# Shaping a minibinder against a Pseudomonas HPt domain

The target is an HPt domain-containing protein from Pseudomonas, and the sequence shown may be just one domain of it. The site is largely helical, with hydrophobic side chains alongside polar and charged ones.

Target sequence: MDAHVDKAVIAGLKDFMGDQYPVLLDAYLVDSDQRIALAEQAIAEHDMAALSLAIHSFKGSCGNIGALELARLCLELELAVDQQSQPMIDAVFTQIKTELAAVKSIFLLEIQASST

We begin with a 93-residue minibinder that meets this site mainly through its first two helices.

Starting sequence: ASEEEIYRMLVRLIPHVLERFRRRAAEAAREEDEDEDEADETDSELGIILRILHFLLRLLRRRGFGEETEELIEFLEELEDEARRVRLRRRRA

Predicted complex (target, then binder):
């Protein structure tokens, strides 16, 4: 719903990409997994610079695809890193993973609908 | 998506960007009141197309594409700047 993805952005992506719309969504999901994996590694290694880079990059991609709550959470994580608050880093990163799961469910349905 | 698929998506979108810039320029040359709804639609459509292009370029940068990706980024930034200048002239008039 609009809480997870911007419906106007999604409708526009679908209209302009046509048969490549599911390819675009899949590219986002694959990139998202890679960004999350890098962030998890950075957290485990206590490498806050690497965490900041991964999340900043992910924030940009989320904004471009219309995943606005994910982009907001990525900004919160960047702020938590700036404040050097490990409990907030852990809490916000968990929220990011939960929100990404919701976005994935929406996009997988979109990809599936384009295949039928 | 493969690097080739990303590149094909980028190339597919360029004519749509150019068409929207040409339409926006034509709208800016006309009397604003009659075409205001068309200008708003063009601005919205251009915003969506540019979101897609920026996302795809971000993917290419991450894969280490160099000179060709930077040339395309510079081109798109120029298109965004031109779109912004046309929009500002329209708002001021």
């Amino acid at each position: 719903m609009d809480a997870h993805v911007d419906k106007a952005v999604i409708a526009g992506l679908k209209d302009f990409m046509g048969d490549q719309y599911p390819v675009l969504l899949d590219a986002y999901l694959v990139d998202s997994d890679q960004r999350i994996a890098l962030a998890e590694q950075a957290i485990a290694e206590h490498d806050m610079a690497a965490l900041s880079l991964a999340i900043h990059s992910f924030k940009g991609s989320c904004g471009n695809i219309g995943a606005l709550e994910l982009a907001r959470l990525c900004l919160e994580l960047e702020l938590a890193v700036d404040q050097q608050s490990q409990p907030m880093i852990d809490a916000v990163f968990t929220q990011i993973k939960t929100e990404l799961a919701a976005v994935k469910s929406i996009f997988l349905l979109e990809i599936q609908a384009s295949s039928t | 998506a493969s690097e080739e698929e990303i590149y094909r998506m980028l190339v597919r979108l360029i004519p749509h960007v150019l068409e929207r810039f040409r339409r926006r320029a034509a709208e800016a040359a006309r009397e604003e009141d009659e075409d205001e709804d068309e200008a708003d639609e063009t601005d919205s459509e251009l915003g969506i197309i540019l979101r897609i292009l920026h996302f795809l370029l971000r993917l290419l940068r991450r894969r280490g594409f160099g000179e060709e990706t930077e040339e395309l980024i510079e081109f798109l930034e120029e298109l965004e700047d031109e779109a912004r200048r046309v929009r500002l002239r329209r708002r001021r008039a």

All structures and binding effects here are model predictions, so experiments could tell a different story. Each variant is built from, and compared with, the best design so far, which we call the incumbent. Replacements are always in the binder, and target residues are identified as such.

## 1. Ala1 and Leu13

We start with p.Ala1Pro and p.Leu13Arg. Ala1 rests against target Ala27, and Leu13 against target Met17. The variant scores below the starting design, which remains the incumbent. No reliable binding arrangement emerges, but a plausible cost is putting charged arginine at a hydrophobic contact.

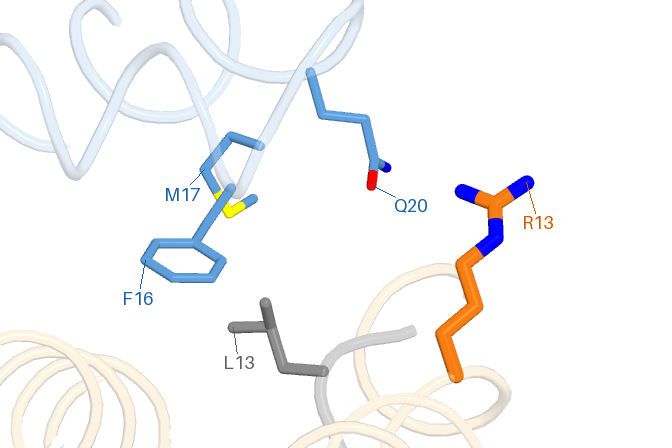
The p.Leu13Arg variant is laid onto the earlier pose near target Phe16, Met17 and Gln20, with the old side chain gray, the new one orange and target residues blue. Dashes in these pictures mark polar contacts in a single prediction; a bond that most other predictions lack is treated as absent in the text.

## 2. Arg51 and Arg58

Next come p.Arg51Thr and p.Arg58His. Arg51 lies along target Val9 and Asn64 and hydrogen-bonds to the backbone of target Gly63, while Arg58 covers target Gly60 and Ser61. The result is a large predicted loss, and the binder's placement becomes uncertain. Both new side chains may be too short to span these surfaces.

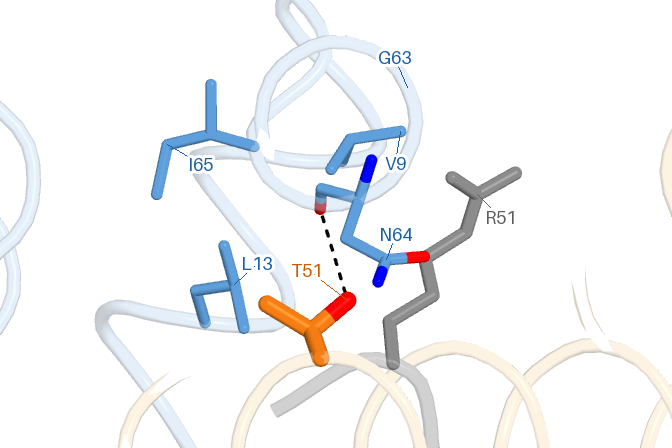
Here p.Arg51Thr appears with target Val9, Gly63 and Asn64.

## 3. Glu5, Ile48 and Leu56

This variant combines p.Glu5Asp, p.Ile48Leu and p.Leu56Arg. On the target, Glu5 touches Val23, Ile48 meets Val9, Gly12 and Phe16, and Leu56 grazes Leu24. It comes out far behind in the prediction, without a dependable pose. Arginine near a target leucine is suspect, although the conservative replacements could contribute too.

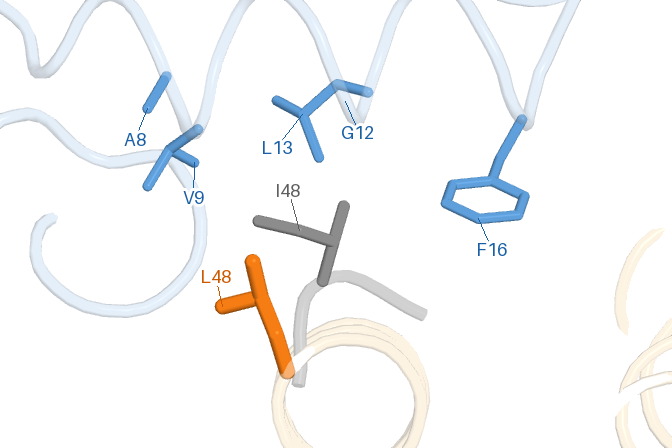
Laid onto the earlier pose, p.Ile48Leu is shown with target Val9, Gly12 and Phe16.

## 4. Glu5 and Arg51

Now take p.Glu5Ile and p.Arg51Gln, changing the residue beside target Val23 and the arginine that reaches target Gly63 and Asn64. The modelled interface deteriorates sharply, leaving no trustworthy arrangement. Glutamine can donate hydrogen bonds, but it may lack the reach that arginine supplies.

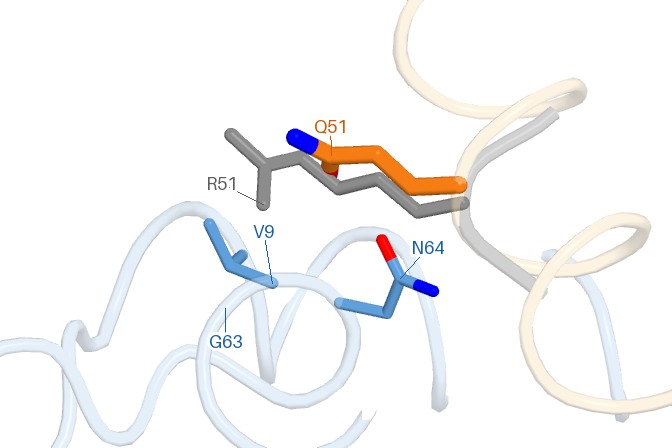
Target Val9, Gly63 and Asn64 accompany p.Arg51Gln.

## 5. Met9 and Leu59

The replacements are p.Met9Gln and p.Leu59Pro. Met9 nestles among target Met17, Gln20, Val23 and Leu24, and Leu59 leans on target Asp31. The pair is computed to be unfavorable, and the pose is unresolved. Glutamine makes a largely hydrophobic contact more polar, while proline, lacking a backbone amide hydrogen, may disrupt the second helix.

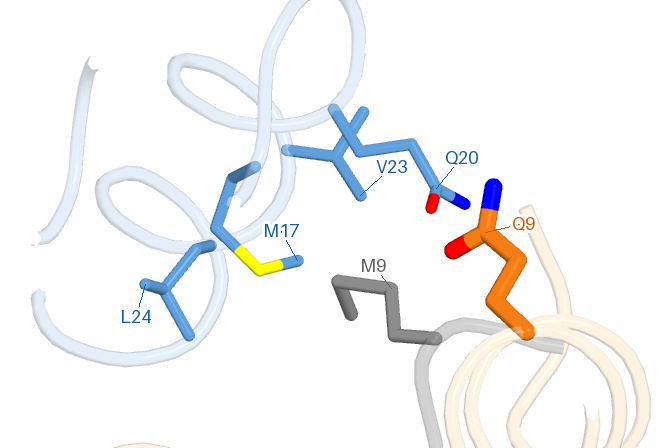
Overlaid on the earlier pose, p.Met9Gln sits with target Met17, Gln20, Val23 and Leu24.

## 6. Ile6 and Ile49

Consider p.Ile6Gln and p.Ile49Phe. Ile6 has no consistent target contact, and Ile49 touches target Phe16. This variant scores above the incumbent and takes its place, carrying both replacements forward.

Gln6 meets target Val30 and hydrogen-bonds to target Gln34, while Phe49 keeps the contact with target Phe16. The pose shifts: Met9 trades target Met17 and Gln20 for Asp26 and Ala27, and Glu5 moves near target Asp26. The added polar contact, aromatic packing or both may explain the predicted gain.

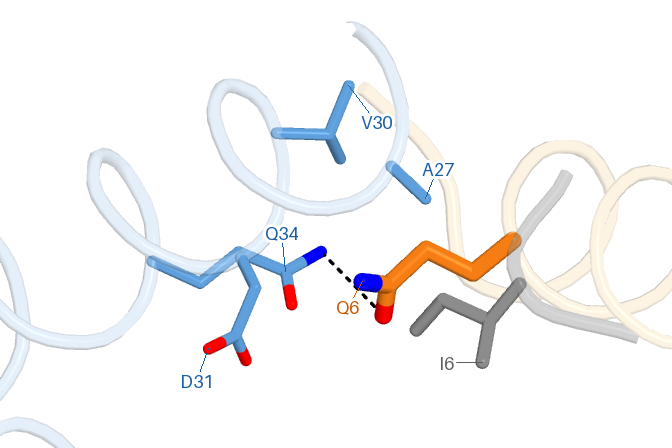
With the old binder laid onto the new pose, p.Ile6Gln is shown by target Val30 and Gln34.

## 7. Gln6 and Ile52

We turn to p.Gln6Glu and p.Ile52Arg. Gln6 touches target Val30 and Gln34, and Ile52 sits against target Leu13, Phe16 and Met17. The variant scores far below the incumbent and finds no convincing pose. Burying arginine in that hydrophobic cluster is probably costly, and glutamate also gives up glutamine's side-chain hydrogen-bond donor.

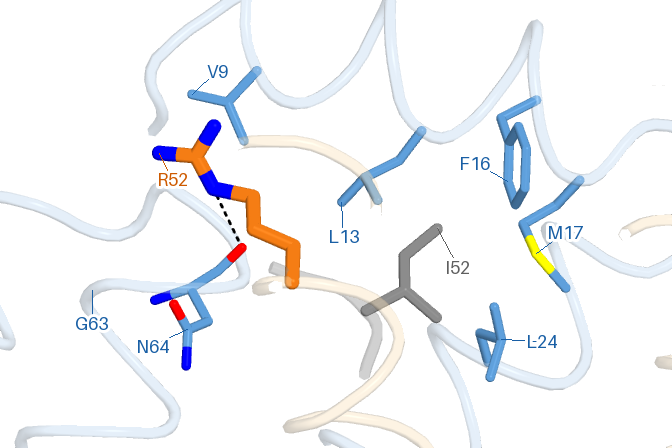
Around p.Ile52Arg are target Leu13, Phe16, Met17 and Leu24.

## 8. Arg24, His54 and Arg62

Here we have p.Arg24Lys, p.His54Asn and p.Arg62Asp. Arg24 forms a salt bridge with target Asp15 and touches target Phe16, while His54 only brushes target Asn64. Arg62 pairs with target Asp31 and hydrogen-bonds to target Ser57 and Ser61, but lies close to the positive target Arg35. The modelled interface improves, and this variant, with all three replacements, becomes the incumbent.

Asp62 forms a salt bridge with target Arg35 and retains a hydrogen bond to target Ser57. Asn54 hydrogen-bonds to target Asn64, Lys24 has no lasting contact, and binder Arg63 now reaches target Gln34, though it too approaches target Arg35. Turning repulsion into attraction at position 62 is an appealing explanation, but Asn54 may matter as well.

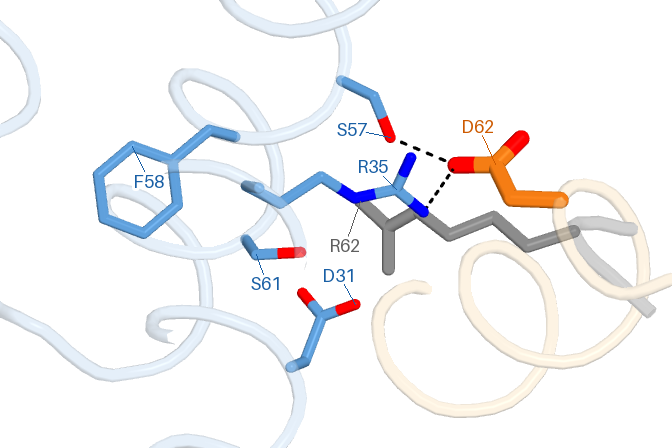
The view of p.Arg62Asp includes target Asp31, Arg35, Ser57 and Ser61.

## 9. His16, Ile52 and Arg58

This set is p.His16Phe, p.Ile52Ala and p.Arg58Ile. His16 touches target Gln20 and hydrogen-bonds to the backbone of target Met17. Ile52 fills the target's hydrophobic cluster, and Arg58 spans target Ser57, Gly60 and Ser61. Together they give a predicted loss.

The new phenylalanine cannot make histidine's hydrogen bond, Ala52 scarcely reaches target Leu13 and Met17, and Ile58 keeps only target Gly60. Thinner packing and lost hydrogen bonding probably both contribute.

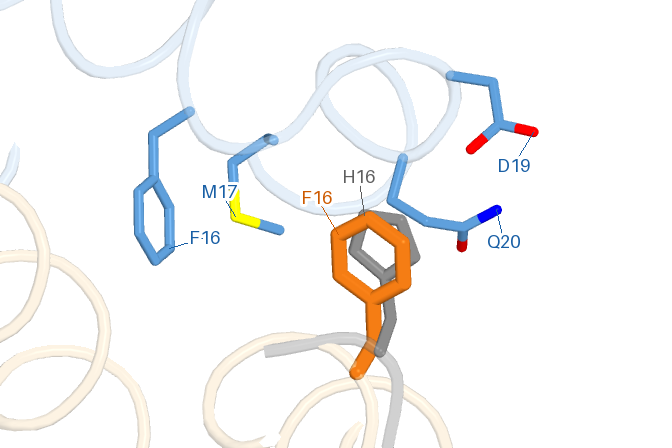
Target Met17 and Gln20 are drawn beside p.His16Phe.

## 10. Leu13, His16 and Glu45

Next are p.Leu13Ile, p.His16Gln and p.Glu45Gln. Binder Leu13 now rests on target Val23 and Leu24, His16 bonds to the target Met17 backbone, and Glu45 lies near the like charge of target Asp15. The combination is computed to be strongly unfavorable.

Ile13 loses target Leu24, and Gln16 hydrogen-bonds to target Gln20 instead. Removing the repulsion at position 45 apparently cannot offset the altered fit of the first helix.

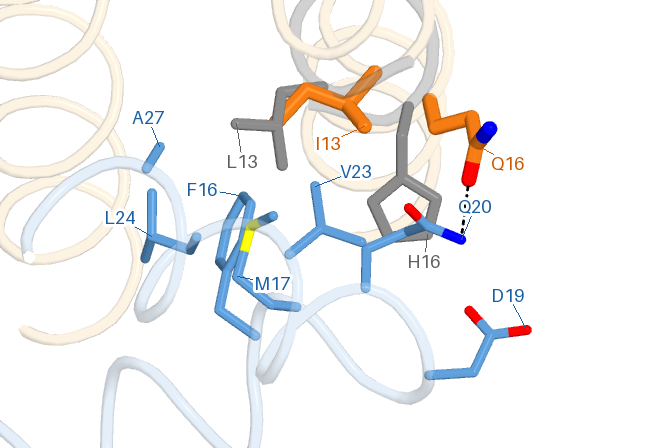
Both p.Leu13Ile and p.His16Gln appear with target Met17, Gln20, Val23 and Leu24.

## 11. Leu13, His16 and Asp62

Now come p.Leu13Glu, p.His16Tyr and p.Asp62Phe, at residues touching target Leu24, Met17 and Arg35, respectively. The variant falls far behind in the prediction, with no credible placement. Likely costs include a charge on a hydrophobic patch, a larger ring at position 16 and the removal of a salt bridge partner.

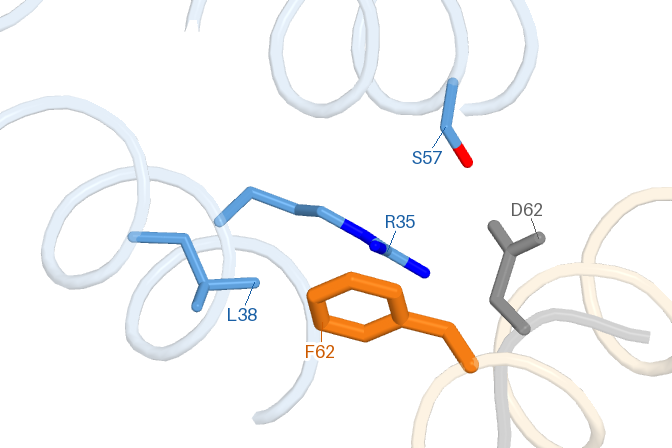
Placed on the earlier pose, p.Asp62Phe is seen with target Arg35, Leu38 and Ser57.

## 12. Leu13, Glu45 and Ile48

Take p.Leu13Val, p.Glu45Asn and p.Ile48Lys. Binder Leu13 contacts target Val23 and Leu24, Glu45 neighbors target Asp15, and Ile48 lies over target Gly12, Leu13 and Phe16. The modelled interface deteriorates severely, and no pose can be trusted. Valine may fall short of its partners, and lysine brings charge to a nonpolar surface.

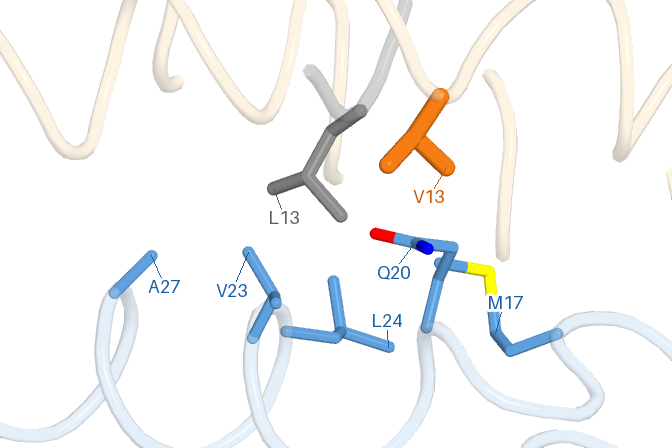
The close-up of p.Leu13Val includes target Val23 and Leu24.

## 13. Arg58 and Asp62

We pair p.Arg58Ile with p.Asp62Tyr. Arg58 covers target Ser57, Gly60 and Ser61, while Asp62 bonds to target Arg35 and Ser57. This scores below the incumbent. Ile58 loses target Ser61, and Tyr62 lies against target Arg35 and Leu38 without aspartate's polar bonds. The extra packing seems insufficient compensation.

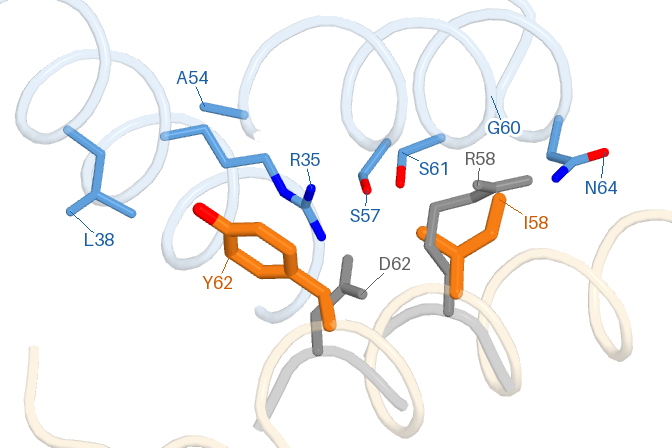
Together, p.Arg58Ile and p.Asp62Tyr are shown with target Arg35, Leu38, Ser57, Gly60 and Ser61.

## 14. Arg12 and Val17

The replacements here are p.Arg12Tyr and p.Val17Ile. Arg12 only skims target Gln20 and Val23, and Val17 touches target Met17. A large predicted loss follows.

Tyr12 gains a hydrogen bond to target Gln20, and Ile17 retains target Met17. However, His16 loses its bond to the target backbone, and Met9 leaves target Val30. Added bulk may unsettle the helix, though these contacts hardly explain so large an effect.

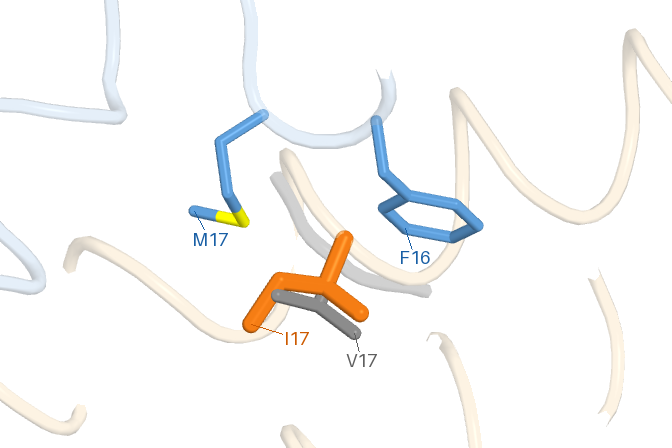
Here p.Val17Ile is drawn with target Phe16 and Met17.

## 15. Arg51 and Asp62

Consider p.Arg51Val and p.Asp62Asn. Arg51 touches target Val9 and hydrogen-bonds to the backbone of target Gly63 and Asn64, while Asp62 pairs with target Arg35. The variant comes out far behind in the prediction.

Val51 retains only packing against target Asn64. Asn62 hydrogen-bonds to target Asp31 and Ser57 but cannot form the salt bridge. Losing both polar anchors is the likely cost, and their shares cannot be separated.

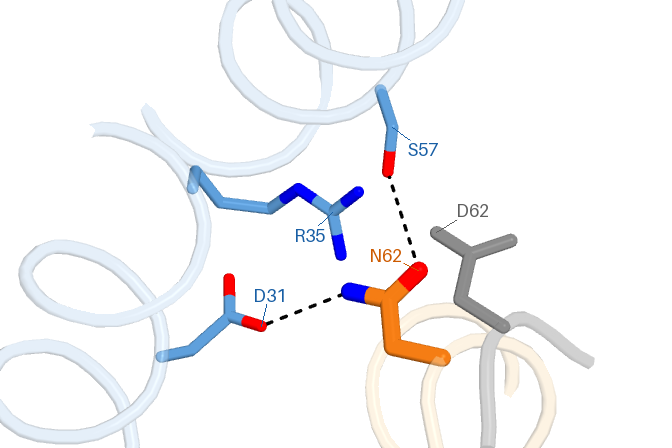
Target Asp31, Arg35 and Ser57 surround p.Asp62Asn.

## 16. Glu5 and Ile48

Next we examine p.Glu5Ala and p.Ile48Met. Glu5 sits near the like charge of target Asp26, and Ile48 covers target Gly12, Leu13 and Phe16. The changes are computed to be unfavorable.

Ala5 drops out of contact, and Met48 keeps isoleucine's partners. Further along, Ile52 loses target Leu24 and Phe55 loses target Ala27, suggesting that the shape at position 48 may influence how the whole helix sits.

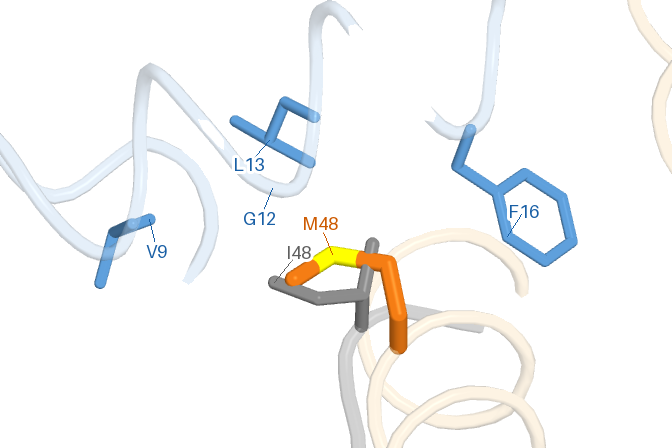
The p.Ile48Met replacement is shown with target Gly12, Leu13 and Phe16.

## 17. Phe21, Phe55 and Arg58

This variant carries p.Phe21Pro, p.Phe55Leu and p.Arg58Ile. Phe21 grazes target Phe16, Phe55 spreads across target Leu24, Ala27, Tyr28, Ser61 and Asn64, and Arg58 lies along target Ser57, Gly60 and Ser61. It scores far below the incumbent.

Pro21 contacts target Phe16 but may distort the first helix. Leu55 reaches target Ile65 while giving up Ala27 and Tyr28, and Ile58 loses target Ser57. New hydrogen bonds from Glu3 and Tyr7 to target Gln34 apparently do not compensate.

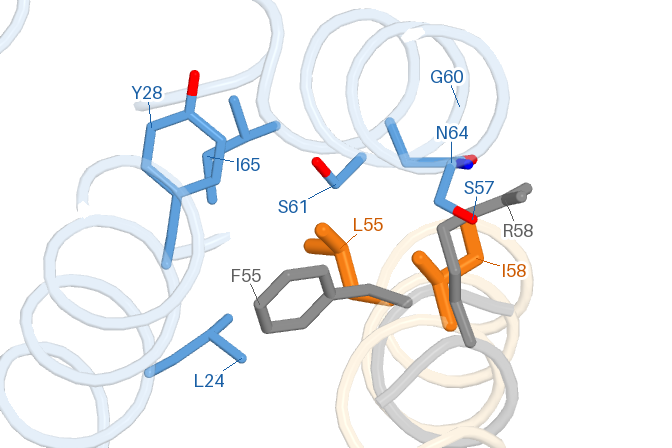
Both p.Phe55Leu and p.Arg58Ile appear with target Leu24, Tyr28, Ser57, Gly60, Ser61 and Asn64.

## 18. Arg12, Val17 and Arg20

Here the replacements are p.Arg12Glu, p.Val17Ile and p.Arg20Lys. Arg12 brushes target Gln20 and Val23, Val17 meets target Met17, and Arg20 hydrogen-bonds to the backbone of target Asp15 and Phe16. The modelled interface deteriorates, so the incumbent stays.

Glu12 remains peripheral, and Lys20 keeps only the bond to target Phe16. His16 loses its hydrogen bond to target Met17, as in the other variant containing Ile17, hinting that isoleucine crowds this region.

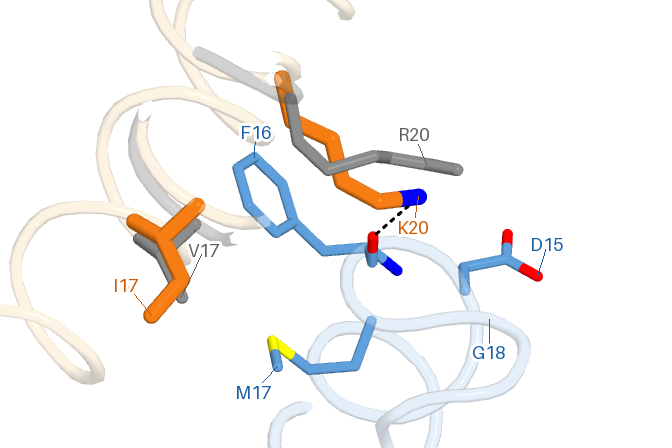
Target Asp15, Phe16 and Met17 are shown with p.Arg20Lys and p.Val17Ile.

## What this target wants

The best design is variant 8, carrying p.Ile6Gln, p.Arg24Lys, p.His54Asn, p.Ile49Phe and p.Arg62Asp. It comes out far ahead of the start in the prediction, with a confidently modelled interface.

Final sequence: ASEEEQYRMLVRLIPHVLERFRRKAAEAAREEDEDEDEADETDSELGIFLRILNFLLRLLRDRGFGEETEELIEFLEELEDEARRVRLRRRRA

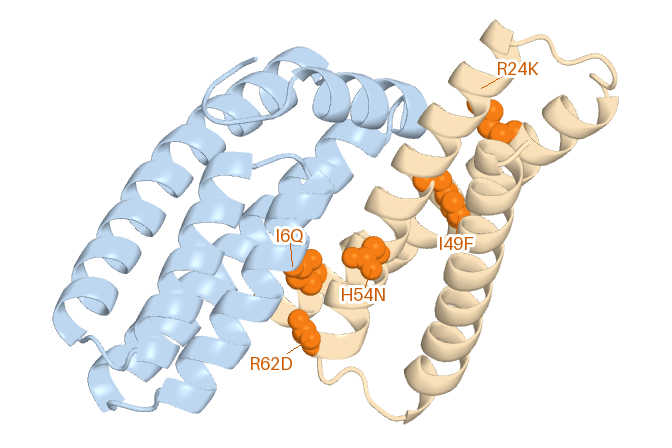
The whole final complex shows the target in pale blue, the binder in pale orange and side chains that differ from the start as orange spheres.

Because replacements always came in groups, the lessons for individual positions are inferences. The predictions favor a closely fitted hydrophobic center: binder Ile48, Phe49 and Ile52 around target Phe16, binder Met9 and Leu13 at target Val23, and the broad ring of Phe55 against target Leu24 and Tyr28.

Around that center, they favor polar side chains with the right reach. Binder His16, Arg20 and Arg51 hydrogen-bond to the target backbone, and the long Arg58 covers target Ser57, Gly60 and Ser61. Binder Gln6 fits by target Ala27 and Val30, Asn54 pairs with target Asn64, and the negative Asp62 complements target Arg35.

The predictions argue against charges at binder positions 13, 48 and 52, proline within either contacting helix, shortening Arg51 or Arg58, and neutralizing Asp62. Even similar hydrophobic side chains at positions 13, 17 and 48 deserve caution, since every variant containing one scores below its incumbent.